# Nanobody mutations at the surface of a cupin domain

The target was a cupin domain-containing protein from Pseudomonadota, and the binder was a 115-residue nanobody. All structures and binding effects described here were computed, not measured.

Target sequence: MEMSEEAAELGPIATKVLYEDDDIRIWDQRLEPGQLLPPHKHECDYLLCDVSGDLIEAESLPGNEGEFEGRIELNVRRGNAILVRKGGVEQARNIGKQPFRAILIEYKD

Starting nanobody sequence: EVQLVESGGGLVQTGDSLRLSCAASGSILDDNNVAWFRQAPGKQRELVARVGITDSLDYADFAKVRFTISRDTAKQTVYLQMSSLRPEDTAVYYCAVTEGLRTYWGQGTQVTVSS

A model of the two together, with the target as the first chain:
């Protein structure tokens, strides 16, 4: 069953924490072309704010309670922001030709 | 408002072919991920096939040889061509469109394959 493997291997939701207080946590996310962001779980609602890049692939994993299902492709558009509800269990990969950078803003409970 | 309406299901025999259609409102199929999923009684919903923003294709193992997904953006319709149908393909088939990270679902169409 896929659940047991995923439970053992979840990592951070992004690359580096830039700022944190009692209410929010802000992450820098950087992926080179071809680079995988390994399996992770979003335990908070968050904003995904695109900085640069072209194309990301996301794939939901066992245990996912997020808003998308399966493997999807996302255009990266500078300045675009998307509110994402918590519960996603996923992995992502930069499938474009440009380095990907985004800012994630998590909203703590 | 996003609307997705599946059609083309029905009762068929093992070995038959069937084409499912999903009519979409507006222009939602132009630049979004589109997929077919299915759910058999007592089982979890599972991916059948998807076409991504780049027209990349992905099929579940059971569908790779026997099913074909396609979309027609001029008609705002996505299709699932199914061939060599088997009793285990019996399920409700759902059209899904993912815009950003949000998925919209149709009501489903029943496919029943008799032995």
């Amino acid at each position: 069953m896929e659940m047991s493997e995923e439970a053992a291997e979840l990592g951070p939701i992004a690359t580096k924490v830039l700022y944190e207080d009692d209410d929010i946590r802000i992450w820098d996310q950087r992926l080179e072309p071809g680079q995988l962001l390994p399996p992770h779980k979003h335990e908070c609602d968050y904003l995904l704010c695109d900085v640069s890049g072209d194309l990301i692939e996301a794939e939901s994993l066992p245990g996912n309670e997020g808003e998308f299902e399966g493997r999807i492709e996302l255009n990266v558009r500078r300045g675009n922001a998307i509110l994402v509800r918590k519960g996603g269990v996923e992995q992502a990969r930069n499938i474009g030709k440009q380095p990907f950078r985004a800012i994630l803003i998590e909203y703590k409970d | 408002e996003v609307q997705l309406v599946e059609s083309g299901g029905g009762l068929v025999q093992t070995g038959d072919s069937l084409r499912l259609s999903c009519a979409a409102s507006g222009s939602i199929l132009d630049d979004n991920n589109v997929a077919w999923f299915r759910q058999a009684p007592g089982k979890q919903r599972e991916l059948v096939a998807r076409v991504g923003i780049t027209d990349s294709l992905d099929y579940a193992d059971f569908a790779k040889v026997r099913f074909t997904i396609s979309r027609d953006t001029a008609k705002q319709t996505v299709y699932l061509q199914m061939s060599s149908l088997r009793p285990e393909d019996t399920a409700v088939y759902y059209c899904a469109v993912t815009e950003g990270l949000r998925t919209y679902w149709g009501q489903g169409t029943q496919v029943t394959v008799s032995s």

The site centred on target residues E67 to N75, which run from a loop into a strand, with L55 and V84 on other strands. The starting nanobody met it with all three CDRs and two framework residues. Numbering is sequential along each chain and follows no antibody scheme. Each design was made from, and compared with, the best so far, called the template. All mutations were in the binder.

## G52N/L101Y

G52 in CDR2 only grazed target E73, while L101 in CDR3 packed against target F68, L74 and V84. The G52N/L101Y interaction was predicted to lose strength against the template. Y101 kept the hydrophobic contacts and hydrogen-bonded to target E90, and N52 pressed against E73, but binder N33 lost its packing there. Crowding near E73 may have contributed, although neither mutation was tested alone.

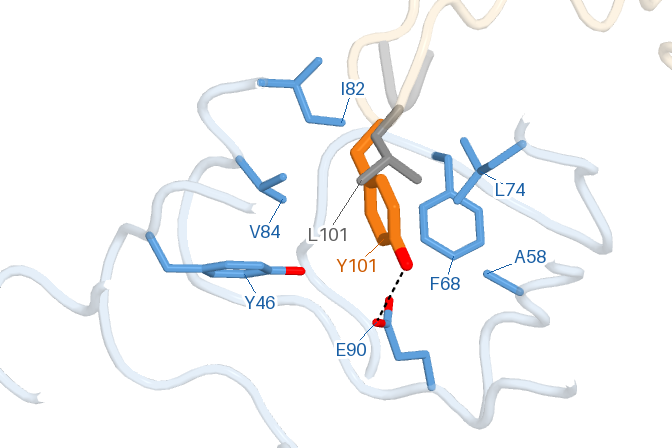
L101Y near target F68, L74, V84 and E90, with the old side chain gray, the new one orange and target residues blue. The close-ups each come from a single predicted structure, whose polar contacts are dashed; only those that persist from model to model count as bonds in the text.

## L101F

L101, lying against target F68, L74 and V84, was next changed alone. Following L101F, the binder was predicted to bind more tightly, and this design became the template. F101 added contacts with target L48 and I82 and a backbone-to-backbone hydrogen bond with F68. The larger nonpolar ring probably covered this hydrophobic patch more completely.

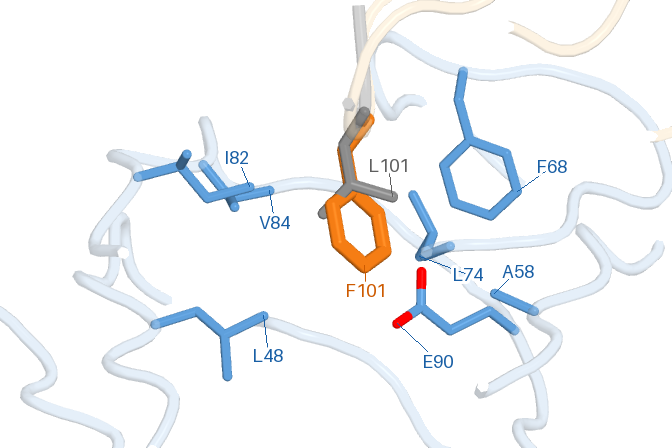
L101F among target L48, F68, L74, I82 and V84.

## T98N/F101L

In CDR3, T98 rested on target I72, and F101 spanned the hydrophobic patch. With T98N/F101L included, the binder was expected to underperform the template. N98 scarcely reached I72, L101 lost L48 and the backbone bond to F68, and binder R45 lost its salt bridge with target E69. Reversing the phenylalanine gain probably explained part of the decline, leaving the role of T98N uncertain.

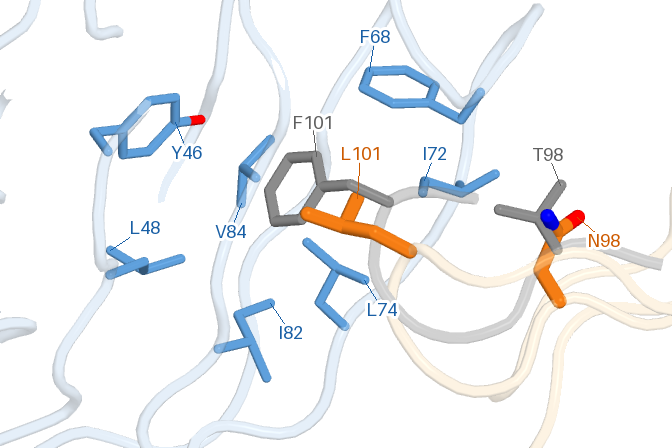
T98N/F101L beside target F68, I72, L74 and V84.

## N33K

N33 in CDR1 packed against target I72 and E73 and hydrogen-bonded to the E73 backbone. Given N33K, predicted binding dropped sharply, and no reliable complex was obtained. Although lysine complements a glutamate in charge, its long chain may not have fitted where a short amide met the target backbone.

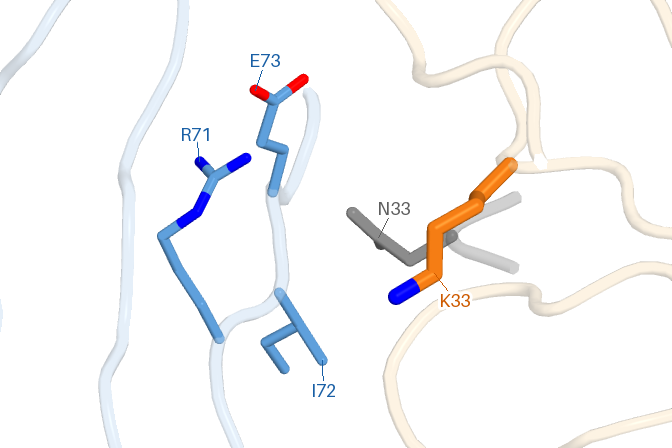
N33K beside target R71, I72 and E73.

## F101G

F101 touched target L48, F68, L74, I82 and V84. The modelled grip of the F101G variant loosened greatly, and its position on the target could not be established. Glycine left no side chain to cover the patch, which suggested that this packing anchored the binder.

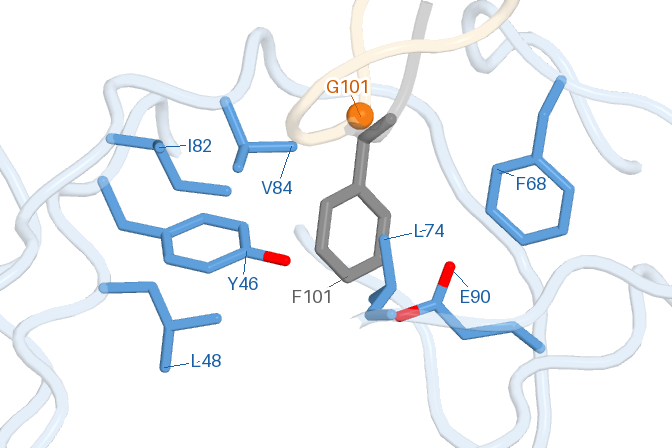
F101G facing target L48, F68, L74, I82 and V84.

## R102H

R102 in CDR3 lay against target E67. With R102H in place, the binder roughly matched the template in predicted binding and was not carried forward. H102 kept the contact and added a hydrogen bond to E67. A full positive charge was apparently unnecessary here.

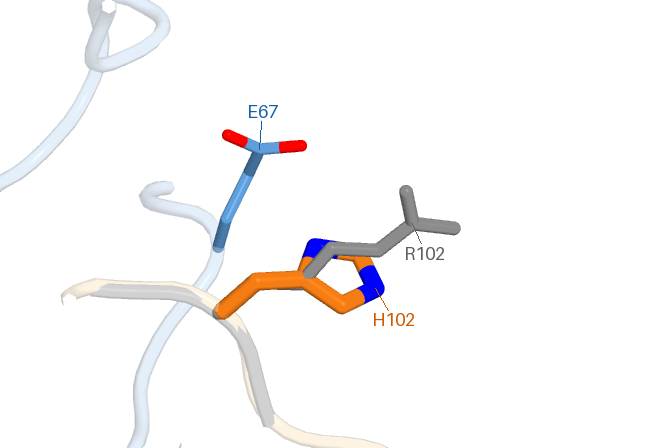
R102H next to target E67.

## T54R/S56T

In CDR2, T54 packed against target L55 and E73 and hydrogen-bonded to E73 through both backbone and side chain. S56 also hydrogen-bonded to E73. The T54R/S56T interaction was predicted to be much weaker than the template's. R54 kept L55, formed a salt bridge with target D54, and hydrogen-bonded to the D54 backbone and to N75. However, neither new residue bonded to E73, and losing those bonds at both positions may have outweighed the additions.

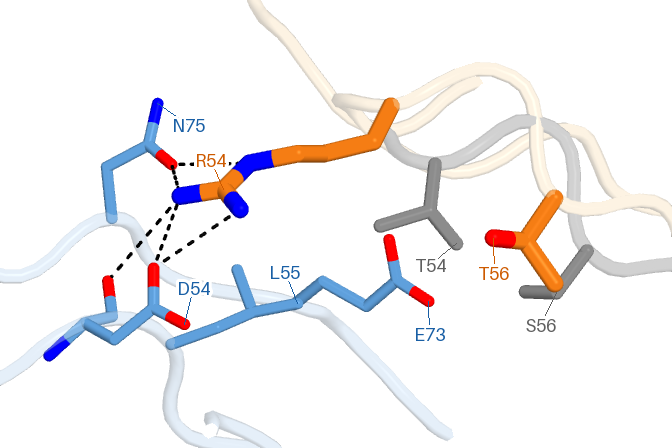
T54R/S56T near target D54, L55, E73 and N75.

## T103Q

T103 in CDR3 hydrogen-bonded to the target backbone at E67 and E69. Following T103Q, computed binding was tighter, and the mutation joined the template. Q103 kept the bond to E69 and packed against F68 and E69, although the backbone bonds from position 103 to E67 and from F101 to F68 disappeared. The longer side chain probably compensated by lying along the target loop.

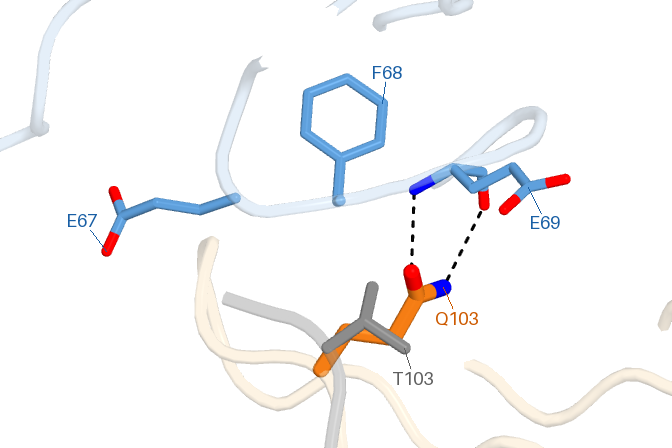
T103Q along target E67, F68 and E69.

## I53V/T54D

I53 in CDR2 contacted target L55, E73, L74 and N75, and both it and T54 hydrogen-bonded to E73. With I53V/T54D included, the binder was expected to fall far short of the template, and no dependable binding mode emerged. Valine offered less packing surface, and aspartate would have placed a negative charge near target E73 and D54. Repulsion was plausible, but the two effects were not separated.

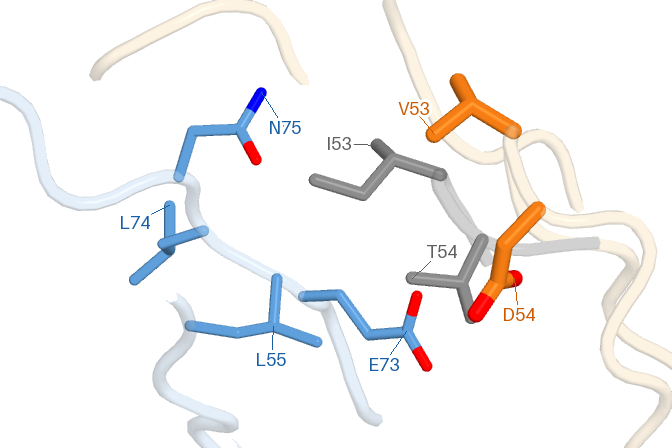
I53V/T54D laid onto the template's pose, near target L55, E73, L74 and N75.

## Q103H

Q103 packed against target F68 and E69 and bonded to the E69 backbone. Given Q103H, modelled binding fell steeply. H103 touched E67 and F68 and bonded to the E67 backbone instead. Framework residues F37 and R45 also lost their hold on E69, and T54 lost target L55. The rigid ring may have disturbed the seating of the target loop against the framework.

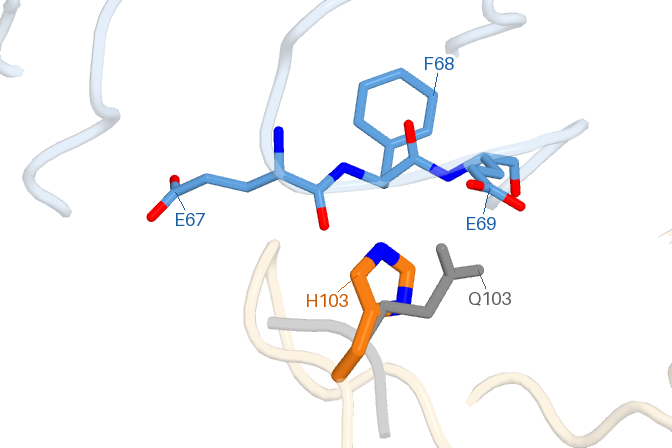
Q103H along target E67, F68 and E69.

## R50N/T54R

R50 in CDR2 lay against target R71, bringing two positive charges together, while T54 contacted target L55 and E73. The predicted grip of the R50N/T54R variant tightened, and it became the template. N50 made only marginal contact with R71, and R54 again engaged target D54, L55 and N75.

Relief of repulsion, the new salt bridge or both could have been responsible. Because R54 made the same contacts in T54R/S56T, that earlier loss more likely reflected S56T or the retention of R50.

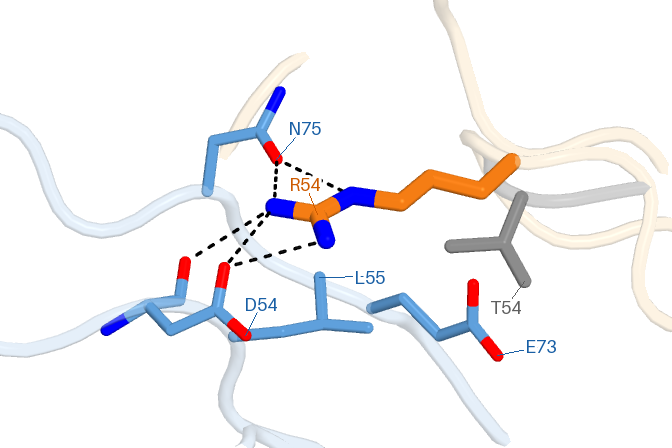
T54R near target D54, L55, E73 and N75.

## N50W

N50 only brushed target R71. With N50W in place, the binder matched the template in computed binding and was not adopted. W50 packed against R71 and E73 and bonded to the R71 backbone, while binder F37 lost contact with target G70. The site evidently had room for a large neutral residue, but the added contacts brought no clear benefit.

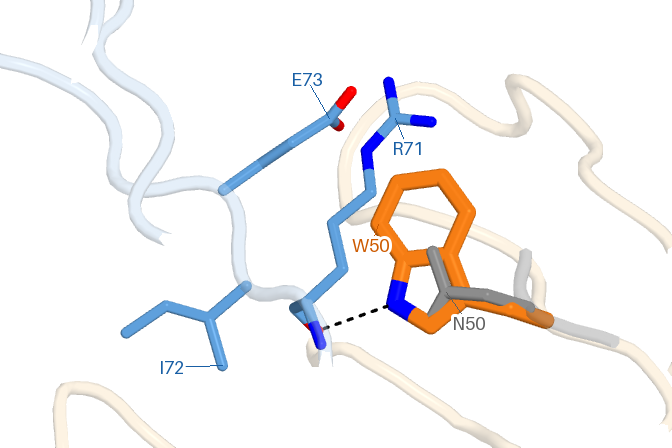
N50W beside target R71, I72 and E73.

## G100I

G100 in CDR3 lay just within reach of target I72 and L74. The G100I interaction was predicted to keep about the strength of the template, which remained unchanged. I100 packed against L74 and I82, and these contacts did not explain the absence of a gain.

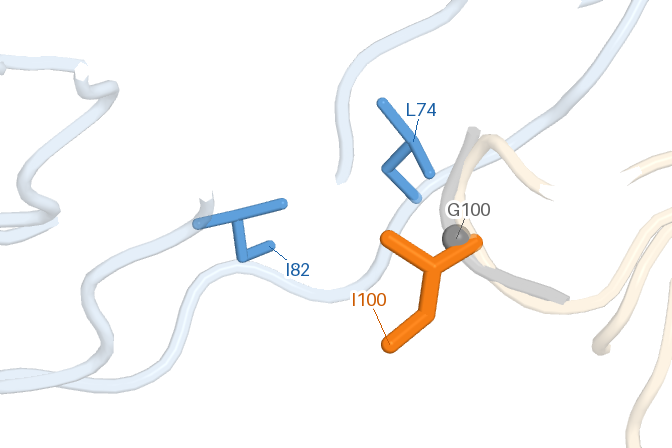
G100I facing target L74 and I82.

## I53R

I53 packed against target L55, E73, L74 and N75, with a backbone hydrogen bond to E73. Following I53R, the binder was predicted to bind far less tightly. R53 kept most of these contacts and hydrogen-bonded to N75, but it lost L55, and binder F37 lost target G70. A long, charged side chain beside binder R54 was probably a poor substitute for a compact nonpolar one.

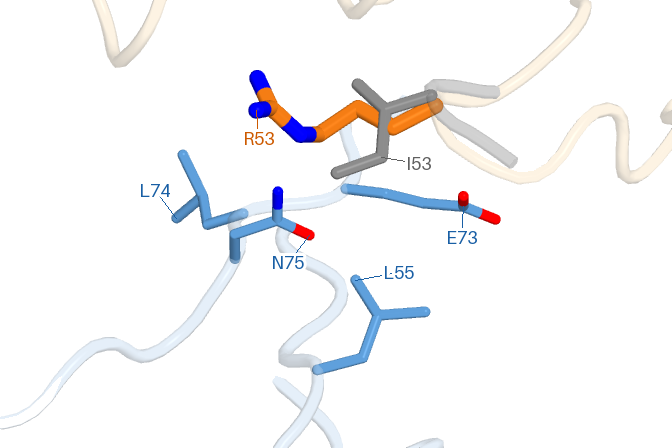
I53R near target L55, E73, L74 and N75.

## G100A

G100, with its slight contacts to target I72 and L74, was also changed to alanine. With G100A included, the binder was expected to track the template closely, and glycine was retained. A100 only skimmed I72, L74 and I82. Together with G100I, this suggested that side-chain size mattered little here.

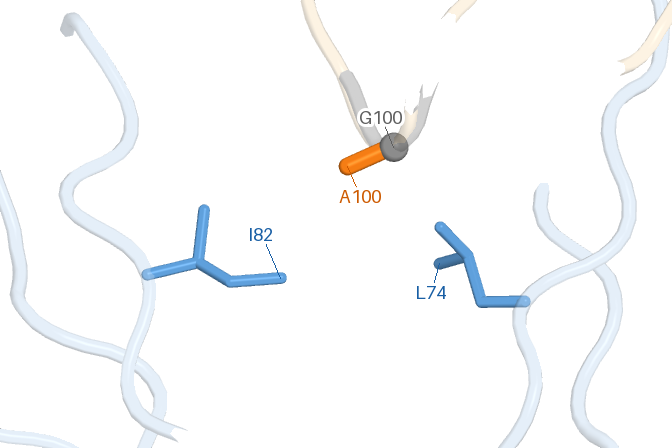
G100A facing target L74 and I82.

## F101D

In this template, F101 packed against target L48, F68, L74 and V84. Given F101D, predicted binding dropped heavily. D101 lost all of that packing and sat near the negatively charged target E67. Repulsion probably compounded the cost of uncovering the hydrophobic patch.

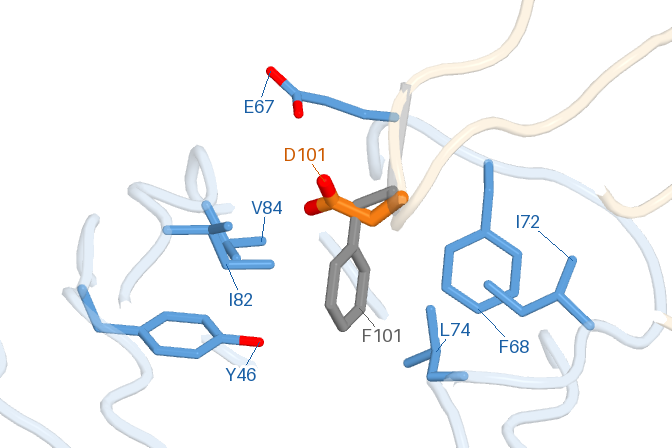
F101D near target E67, F68, L74 and V84.

## N50Y

N50, at the fringe of target R71, was replaced by tyrosine. The modelled grip of the N50Y variant neither tightened nor loosened appreciably, so asparagine stayed. Y50 packed against R71 and E73 and bonded to the E73 backbone. As with tryptophan, extra contact at this position appeared dispensable.

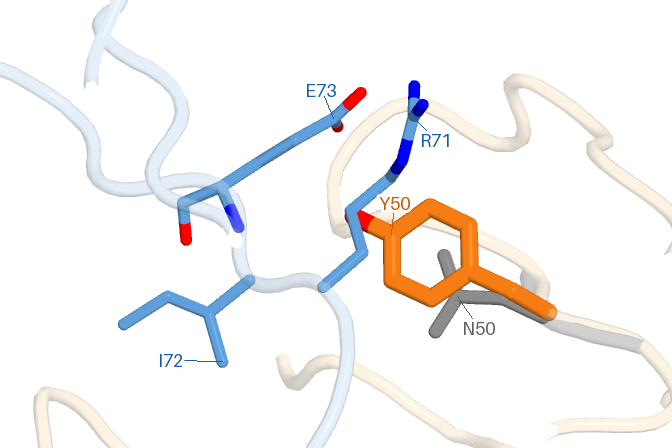
N50Y beside target R71, I72 and E73.

## G52S/F101L

G52 lay lightly against target E73, and F101 covered the hydrophobic patch. With G52S/F101L in place, the binder was predicted to underperform the template by a wide margin. S52 hydrogen-bonded to E73 and binder R54 gained a salt bridge with it, but I53 lost its backbone bond to E73 and its packing on target L55 and N75. L101 gained I82 but no longer reached L48. Leucine had already compared unfavorably with phenylalanine, and serine may have added to the loss by displacing CDR2.

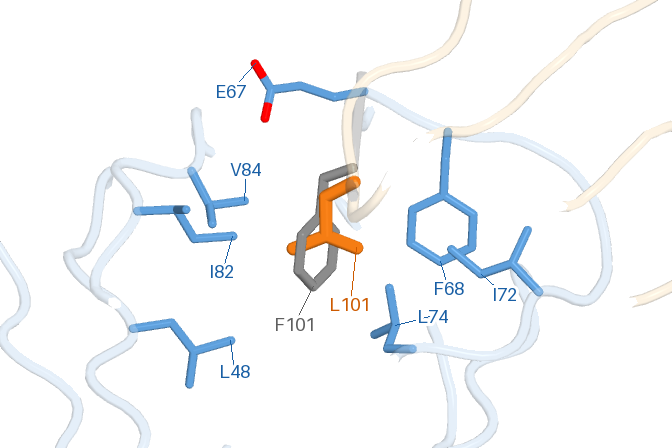
F101L among target L48, F68, L74, I82 and V84.

## I53L

I53, in contact with target L55, E73, L74 and N75, was exchanged for its isomer. The I53L interaction was predicted to be about as strong as the template's, and isoleucine was kept. L53 lost L55 but preserved the other contacts and the backbone bond to E73. This suggested that the damage from I53R owed more to charge or length than to losing L55.

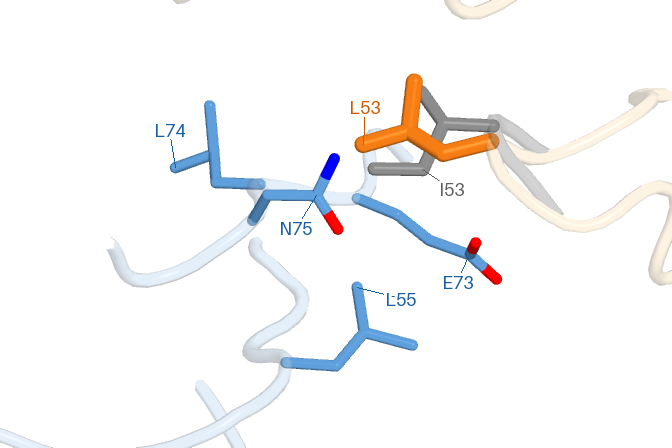
I53L near target L55, E73, L74 and N75.

## The final design

The best design carried R50N/T54R/L101F/T103Q. It was predicted to bind far better than the starting nanobody, with a confidently modelled interface.

Final nanobody sequence: EVQLVESGGGLVQTGDSLRLSCAASGSILDDNNVAWFRQAPGKQRELVANVGIRDSLDYADFAKVRFTISRDTAKQTVYLQMSSLRPEDTAVYYCAVTEGFRQYWGQGTQVTVSS

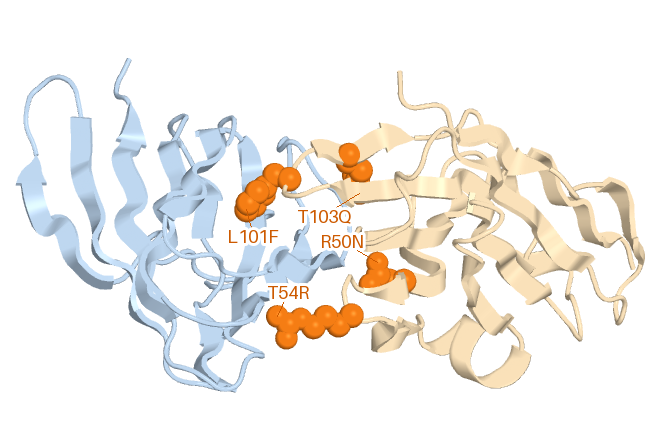
The final complex, with the target pale blue, the binder pale orange and side chains that differ from the start shown as orange spheres.

## What the predictions favored

In CDR3, the predictions favored phenylalanine at binder position 101, covering target L48, F68, L74 and V84. Leucine was poorer, and glycine and aspartate were much poorer. At 103, glutamine was preferred to threonine and especially histidine. It lay against target E69, as did framework residues F37, R45 and W105.

Along the target strand around E73, the best design used the short amide of binder N33, an aliphatic residue at 53 (isoleucine or leucine) and the S56 hydrogen bond. A neutral residue at 50, opposite target R71, was favored in combination with arginine at 54, opposite target D54. Positions 50, 100 and 102 tolerated some variation without predicted gain.

The clearest changes to avoid, besides those at 101 and 103, were lysine at 33 and arginine at 53, despite the nearby glutamate. Designs that added a side chain at 52 or contained I53V/T54D, S56T or T98N also had weaker predicted binding, although these mutations were only tested in pairs.